# Recognition of a DUF971 domain-containing protein by a nanobody

A surface that mixes hydrocarbon side chains, exposed backbone and charged groups poses a compound problem: a binder must cover the nonpolar parts while compensating the polar ones for the water they lose. Such a site, formed largely of strands and loops, was the target here, on a DUF971 domain-containing protein from a Chloroflexota bacterium. All structures and binding effects were computed rather than measured, and may be mistaken.

Target sequence: MMAAELGVENVELSAEGVTIHWTDGHTCFYTGKYLRINCACAECVEEWTNRKLLDPATIDANIMALDYLKIGRYALQFLWSDGHYTGIYPFTMLRMLCQHVDDEG

Starting nanobody: EVQLQESGGGLVQAGGSLRLSCAASGRIYIIDFMGWFRQAPGKEREFVAEIDWSDGSTYYADSVKGRFTISRDNAKNTVYLQMNSLKPEDTAVYYCAAWSVTGHHDIYWGQGTQVTVSS

Predicted starting complex, target first:
Amino acid sequence: MMAAELGVENVELSAEGVTIHWTDGHTCFYTGKYLRINCACAECVEEWTNRKLLDPATIDANIMALDYLKIGRYALQFLWSDGHYTGIYPFTMLRMLCQHVDDEG
Amino acid sequence: EVQLQESGGGLVQAGGSLRLSCAASGRIYIIDFMGWFRQAPGKEREFVAEIDWSDGSTYYADSVKGRFTISRDNAKNTVYLQMNSLKPEDTAVYYCAAWSVTGHHDIYWGQGTQVTVSS
């Protein structure tokens, strides 16, 4: 980590989506579908071309993260309502995907 | 694919020690980290320890710091968890995990090994 180490203070799961409270004070919100279609595991992304194997149209608009797990110092795993569980989300990836809650808009 | 096989679980009295092993096989060259998680009855699975495969650096959950040590044997593609000063609250199924963040973002799980610490 280049700046102060990125850490997760709290993760809230709901039917509306996933909210992450970061240790640096930022808060990020992700709809379930948005987060699910961005999975970068070997089932969702082709290894040699990085082409998306997951067709977003096949993912239920109401898909929900049922549970999460912190994977070491740097990532989260989600258990999805479609049974998908093999992917992990590095904290840096989650910050890049962040749908800013504190945006003025 | 990566396959993980845990061993070394069992029954031990409080204050005792146990050593868990996890042998990795398959496409092991894709792995960046290996580690241990545990799940007590009726509770969620929780992180215990990790080791970075490239530089050997380690990281522990606060609840086990100073009591548990993760180590590796690269020749055998195996990680170990040395568990000392065991407490009844350490009772759980212990799962080995291996994960990558430099290519795909995957995690692979073992089947688990039961650790029971009697008071």
């Amino acid at each position: 980590m280049m700046a102060a180490e990125l850490g997760v203070e709290n993760v809230e799961l709901s039917a509306e989506g996933v909210t992450i409270h970061w240790t640096d004070g930022h808060t990020c919100f992700y709809t379930g579908k948005y987060l699910r279609i961005n999975c970068a595991c070997a089932e969702c992304v082709e290894e040699w071309t990085n082409r998306k194997l997951l067709d977003p149209a096949t993912i239920d608009a109401n898909i929900m993260a049922l549970d999460y797990l912190k994977i070491g110092r740097y990532a989260l795993q989600f258990l999805w309502s479609d049974g998908h569980y093999t992917g992990i989300y590095p904290f840096t990836m989650l910050r890049m995907l962040c749908q800013h809650v504190d945006d003025e808009g | 694919e990566v396959q993980l096989q845990e061993s070394g679980g069992g029954l031990v009295q409080a204050g005792g020690s146990l050593r868990l092993s996890c042998a990795a096989s398959g496409r092991i060259y894709i792995i960046d980290f290996m580690g241990w998680f545990r799940q007590a009855p009726g509770k969620e699975r929780e992180f215990v320890a990790e080791i970075d495969w490239s530089d050997g650096s380690t990281y522990y959950a606060d609840s086990v710091k100073g009591r548990f040590t993760i180590s590796r044997d690269n020749a055998k593609n195996t990680v170990y968890l040395q568990m000392n000063s065991l407490k009844p609250e350490d009772t759980a199924v212990y799962y080995c995990a291996a994960w990558s963040v430099t290519g795909h973002h995957d995690i692979y799980w073992g089947q688990g090994t039961q650790v029971t610490v009697s008071s």

The nanobody approached the site with its three binding loops (CDR1, CDR2 and CDR3) and part of its framework. Every mutation was made in the nanobody, and each variant was compared with the working design, the best found up to then.

1. F33V and D106E altered a CDR1 ring lying against target Y74 and a CDR3 aspartate that touched target C41 and A42, hydrogen-bonding to the latter's backbone. Predicted binding worsened. V33 had no lasting contact, while E106 kept the hydrogen bond but no longer packed against target A42. Either loss of packing could have been responsible.

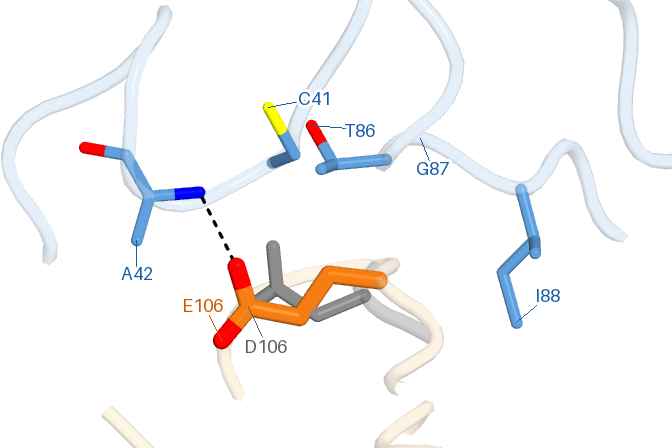
D106E beside target C41 and A42, with the old side chain gray, the new one orange and target residues blue. Dashes in these pictures mark polar contacts in a single prediction; the text follows the consensus of the predictions, so the two can differ.

2. I107H replaced a CDR3 isoleucine that nestled among target I71, Q77 and I88 and shared a backbone hydrogen bond with target T86. The variant looked like a far worse binder in the prediction. It could not be placed reliably, perhaps because a polar ring suited this largely nonpolar niche poorly.

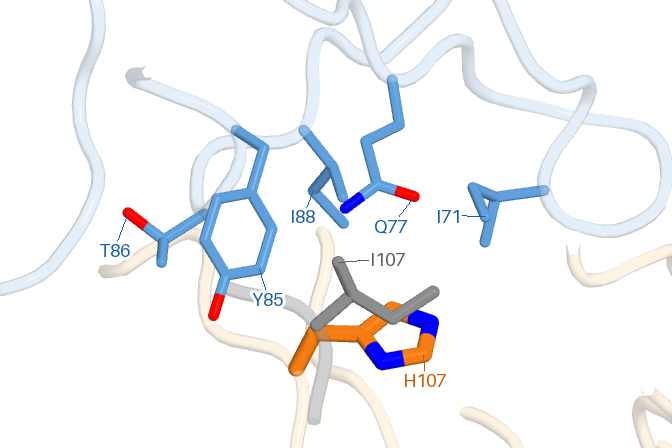
I107H among target I71, Q77, T86 and I88.

3. V101N and H104F both fell in CDR3. The valine had touched target P90; the histidine had met target C41, A42, V45 and E47, hydrogen-bonding to the V45 backbone. The pair was predicted to lower affinity sharply. No dependable binding geometry emerged, and the costs of adding polarity at 101 and removing it at 104 could not be separated.

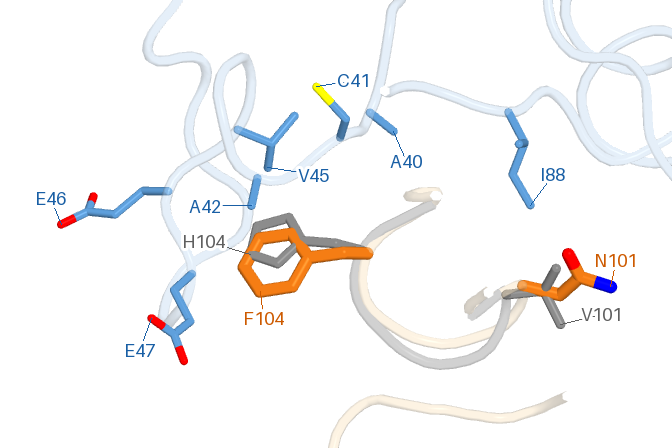
H104F and V101N near target A42, V45, E47 and I88.

4. E50P and S100A changed a CDR2 glutamate resting on target G72 and a CDR3 serine that grazed target I88. The interface was expected to become much weaker. The complex was left uncertain; proline may have distorted the binder's backbone, although the lost serine hydroxyl could also have mattered.

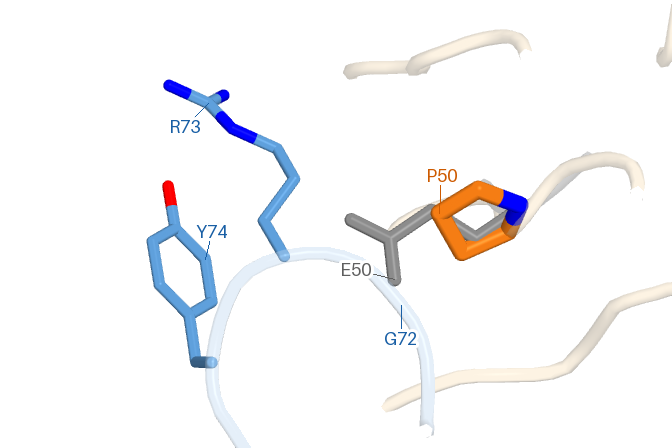
E50P, laid onto the earlier design's pose, by target G72, R73 and Y74.

5. G103R added a side chain at a CDR3 position with no persistent target contact. Predicted engagement remained about steady, and the mutation was not kept. The arginine reached target W48 and binder Y29 gained a hydrogen bond to target E47, but binder H104 lost its packing against target V45. Gains and loss may have cancelled.

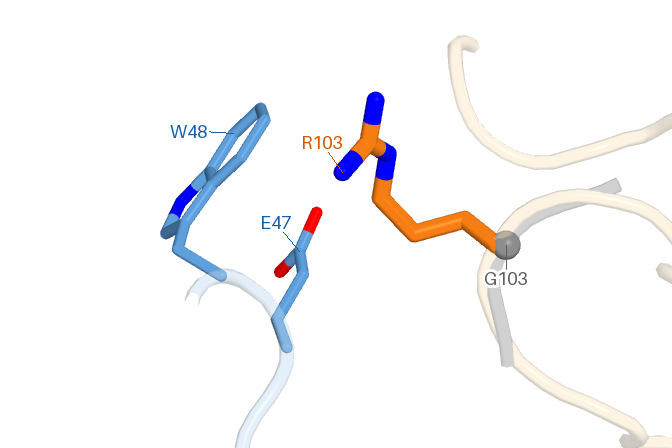
G103R beside target E47 and W48.

6. W99Y and D106V replaced the CDR3 tryptophan covering target I71 and I88 and the aspartate bonded to the backbone of target A42. Computed binding worsened greatly. No trustworthy arrangement was found. A smaller ring and the loss of a polar side chain were both plausible causes.

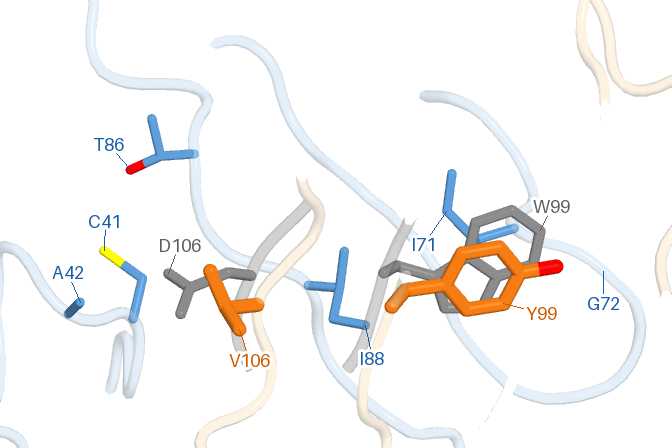
D106V and W99Y near target C41, A42, I71 and I88.

7. S100A and I107P changed the serine at the edge of target I88 and the isoleucine whose backbone paired with target T86. The modelled variant looked like a much poorer binder. Its position was unresolved. Proline lacks an amide hydrogen and might have disrupted that pairing, though S100A was never tested alone.

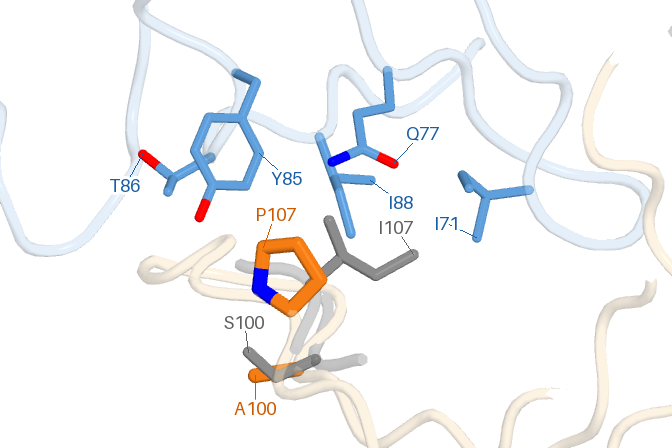
I107P and S100A near target I71, Q77, T86 and I88.

8. W99Y, now alone, altered the ring spanning target I71 and I88. It was predicted to lower affinity. Tyrosine still touched both isoleucines, so the contacts alone did not explain the decline; the broader, less polar indole probably covered them better.

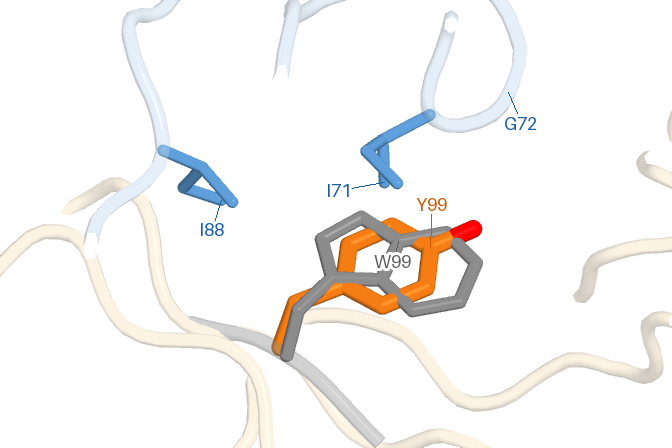
W99Y against target I71 and I88.

9. G103R and H104L replaced the contact-free glycine and the histidine bonded to the backbone of target V45. The interface was predicted to become stronger, and this variant became the working design. R103 lay against target E47 and W48, while L104 touched target A42, V45 and E47 without the hydrogen bond. Since G103R alone had been neutral, the gain probably required leucine, by itself or in cooperation with arginine.

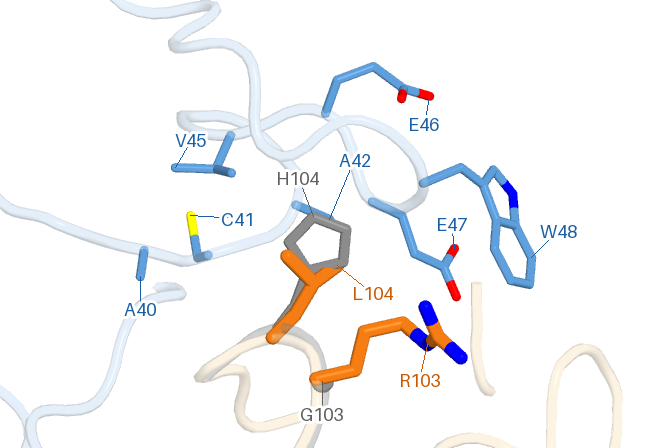
H104L and G103R along target A42, V45, E47 and W48.

10. Y29M and W99M removed a CDR1 tyrosine, by then hydrogen-bonded to target E47, and the tryptophan over target I71 and I88. Predicted engagement faded markedly. No reliable complex resulted. Loss of the indole was a reasonable suspect, given W99Y, but the tyrosine could have mattered too.

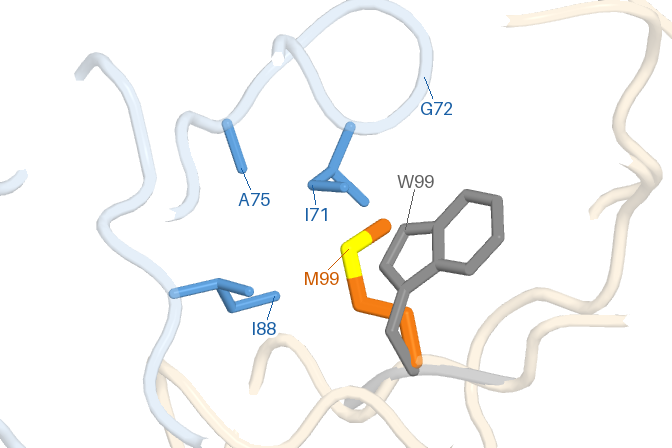
W99M, laid onto the earlier design's pose, near target I71, A75 and I88.

11. V101L lengthened the side chain that touched target P90. Computed binding improved, and the mutation was carried forward. Leucine settled against target Y74 and I88 instead, suggesting that its extra reach found a better nonpolar fit.

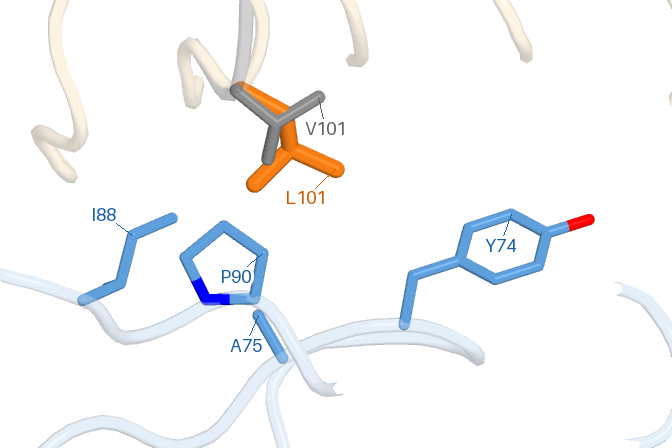
V101L among target Y74, I88 and P90.

12. Y29I and L104G changed a tyrosine that now only brushed target E47 and W48, and the leucine against target A42, V45 and E47. In the model this looked like a worse binder than the working design. I29 held no contact and G104 merely skimmed target A40. Lost packing and a looser CDR3 may have contributed, alongside the missing tyrosine.

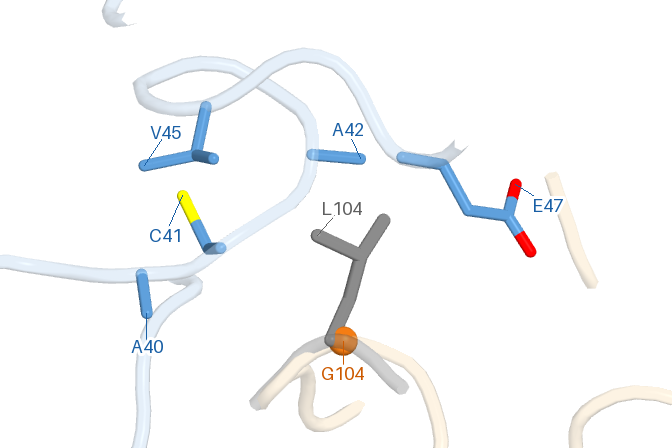
L104G near target A40, A42, V45 and E47.

13. E50A and R103K altered a glutamate in glancing contact with target G72 and R73, and the arginine that lay on target W48 and formed a salt bridge with target E47. A large drop in affinity was predicted. The binder had no well-defined placement. Lysine preserved the charge, so the cause may have been loss of arginine's flat guanidinium group, of the glutamate, or of both.

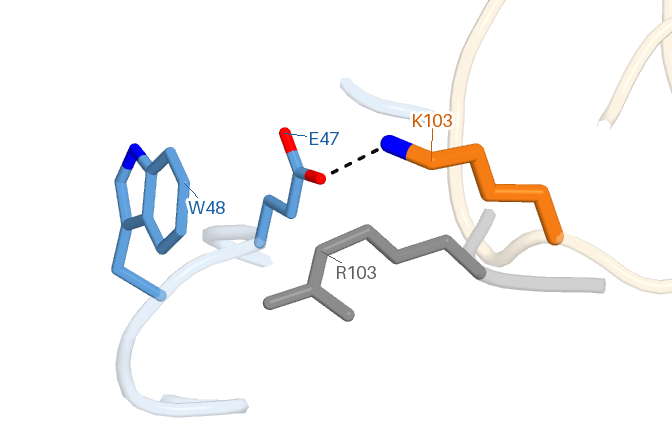
R103K beside target E47 and W48.

14. Y59M and L104W replaced a CDR2 tyrosine against target R73 and the leucine over target A42, V45 and E47. The interface was expected to become far weaker. Yet M59 still met target R73, and W104 touched target C41, A42 and E47 and hydrogen-bonded to the target's V45 backbone. These contacts offered no clear explanation; crowding at 104 or loss of the ring at 59 was possible.

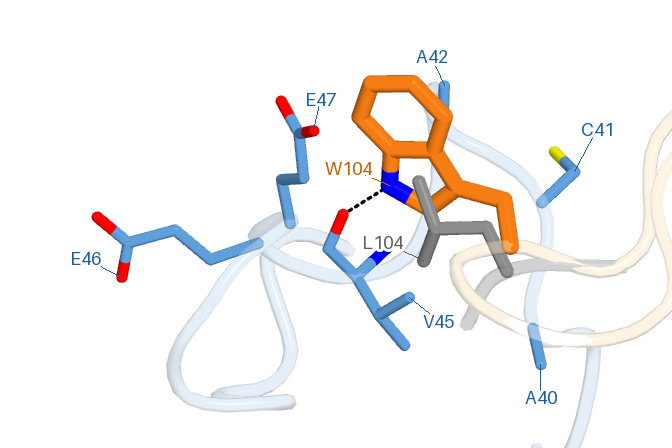
L104W against target C41, A42, V45 and E47.

15. L104F and H105Y enlarged that same leucine and its neighbour, a histidine that touched target A40, I88 and P90 and made backbone hydrogen bonds with A40 and I88. Modelled engagement declined. Both new rings retained the old contacts and Y105 added target M93, but binder D106 lost its packing against target A42. The extra bulk may have shifted the loop.

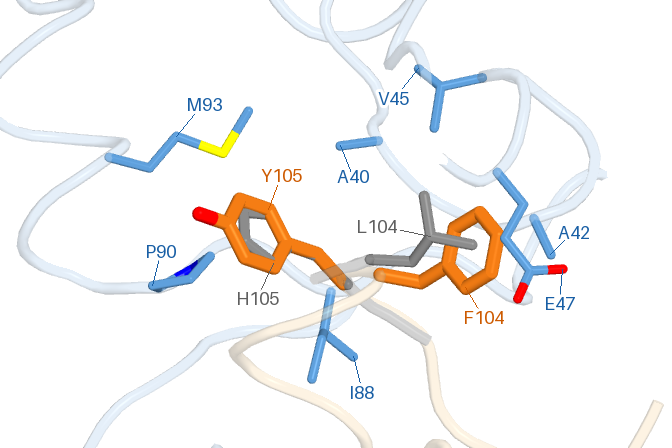
H105Y and L104F near target A40, A42, I88, P90 and M93.

16. I30L and D106H changed a CDR1 residue that scarcely reached target E47 and the aspartate beside target C41 and A42. Predicted binding improved, and both entered the working design. H106 preserved the aspartate's contacts, hydrogen bond included, and added target T86, although binder L101 drew away from target Y74 and binder L104 from target V45. L30 remained peripheral. Wider packing or removal of a charge at 106 may have helped, but neither mutation was isolated.

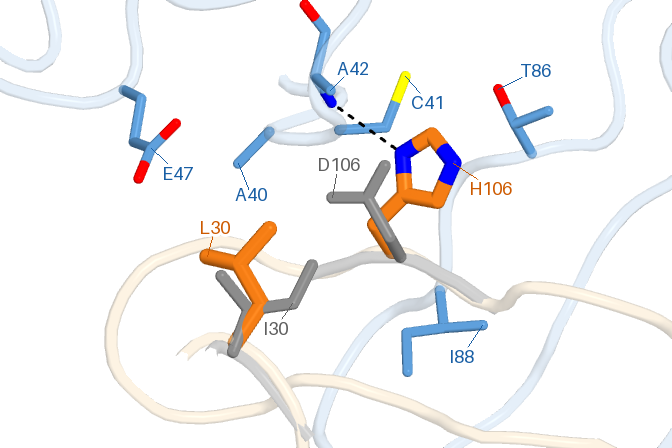
D106H and I30L near target C41, A42, E47 and T86.

17. R27S removed a CDR1 arginine salt-bridged to target E47. The modelled variant looked like neither a better nor a worse binder, and was not adopted. Serine made no lasting contact. The bridge was perhaps dispensable because binder R103 also paired with that glutamate.

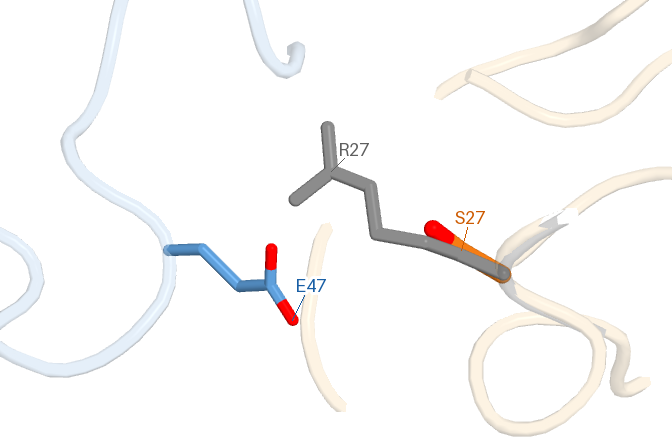
R27S near target E47.

18. L104V shortened the leucine, which now rested on target A42 and E47. It was predicted to leave affinity about the same, and leucine was retained. Valine reached both residues, so a smaller branched side chain apparently sufficed.

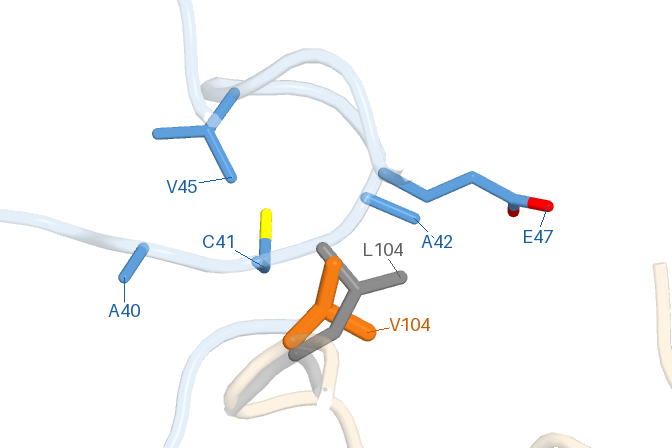
L104V beside target A42 and E47.

The best design was variant 16, carrying I30L, V101L, G103R, H104L and D106H. It was predicted to bind far better than the starting nanobody, with a confidently modelled interface.

Final nanobody: EVQLQESGGGLVQAGGSLRLSCAASGRIYLIDFMGWFRQAPGKEREFVAEIDWSDGSTYYADSVKGRFTISRDNAKNTVYLQMNSLKPEDTAVYYCAAWSLTRLHHIYWGQGTQVTVSS

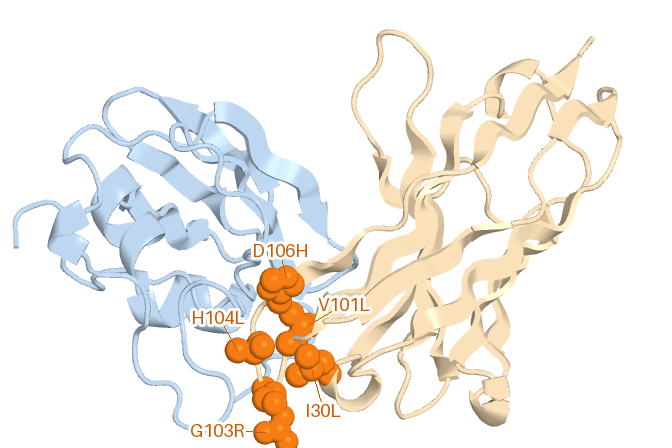
The final complex, with the target pale blue, the binder pale orange and side chains that differ from the start as orange spheres.

The predictions favored broad nonpolar cover of target I71 and I88, supplied by binder tryptophan 99, leucine 101 and isoleucine 107. Binder H105 and I107 also fastened CDR3 through backbone hydrogen bonds to target A40, I88 and T86. Around this core, binder F33 and Y59 met target Y74 and R73, respectively, and the untested framework residues F37 and W109 covered target L69 and I71.

Along the target loop from A40 to W48, the preferred binder combination was arginine at 103 for target E47 and W48, a modest aliphatic residue at 104, and histidine at 106. The salt bridge from binder R27 appeared optional in that setting. The predictions disfavored tyrosine at 99 and histidine at 107. Less certainly, because the mutations came in pairs, they argued against proline at 107, replacing E50, and glycine or a large aromatic ring at 104. Additional contacts alone did not guarantee stronger predicted binding.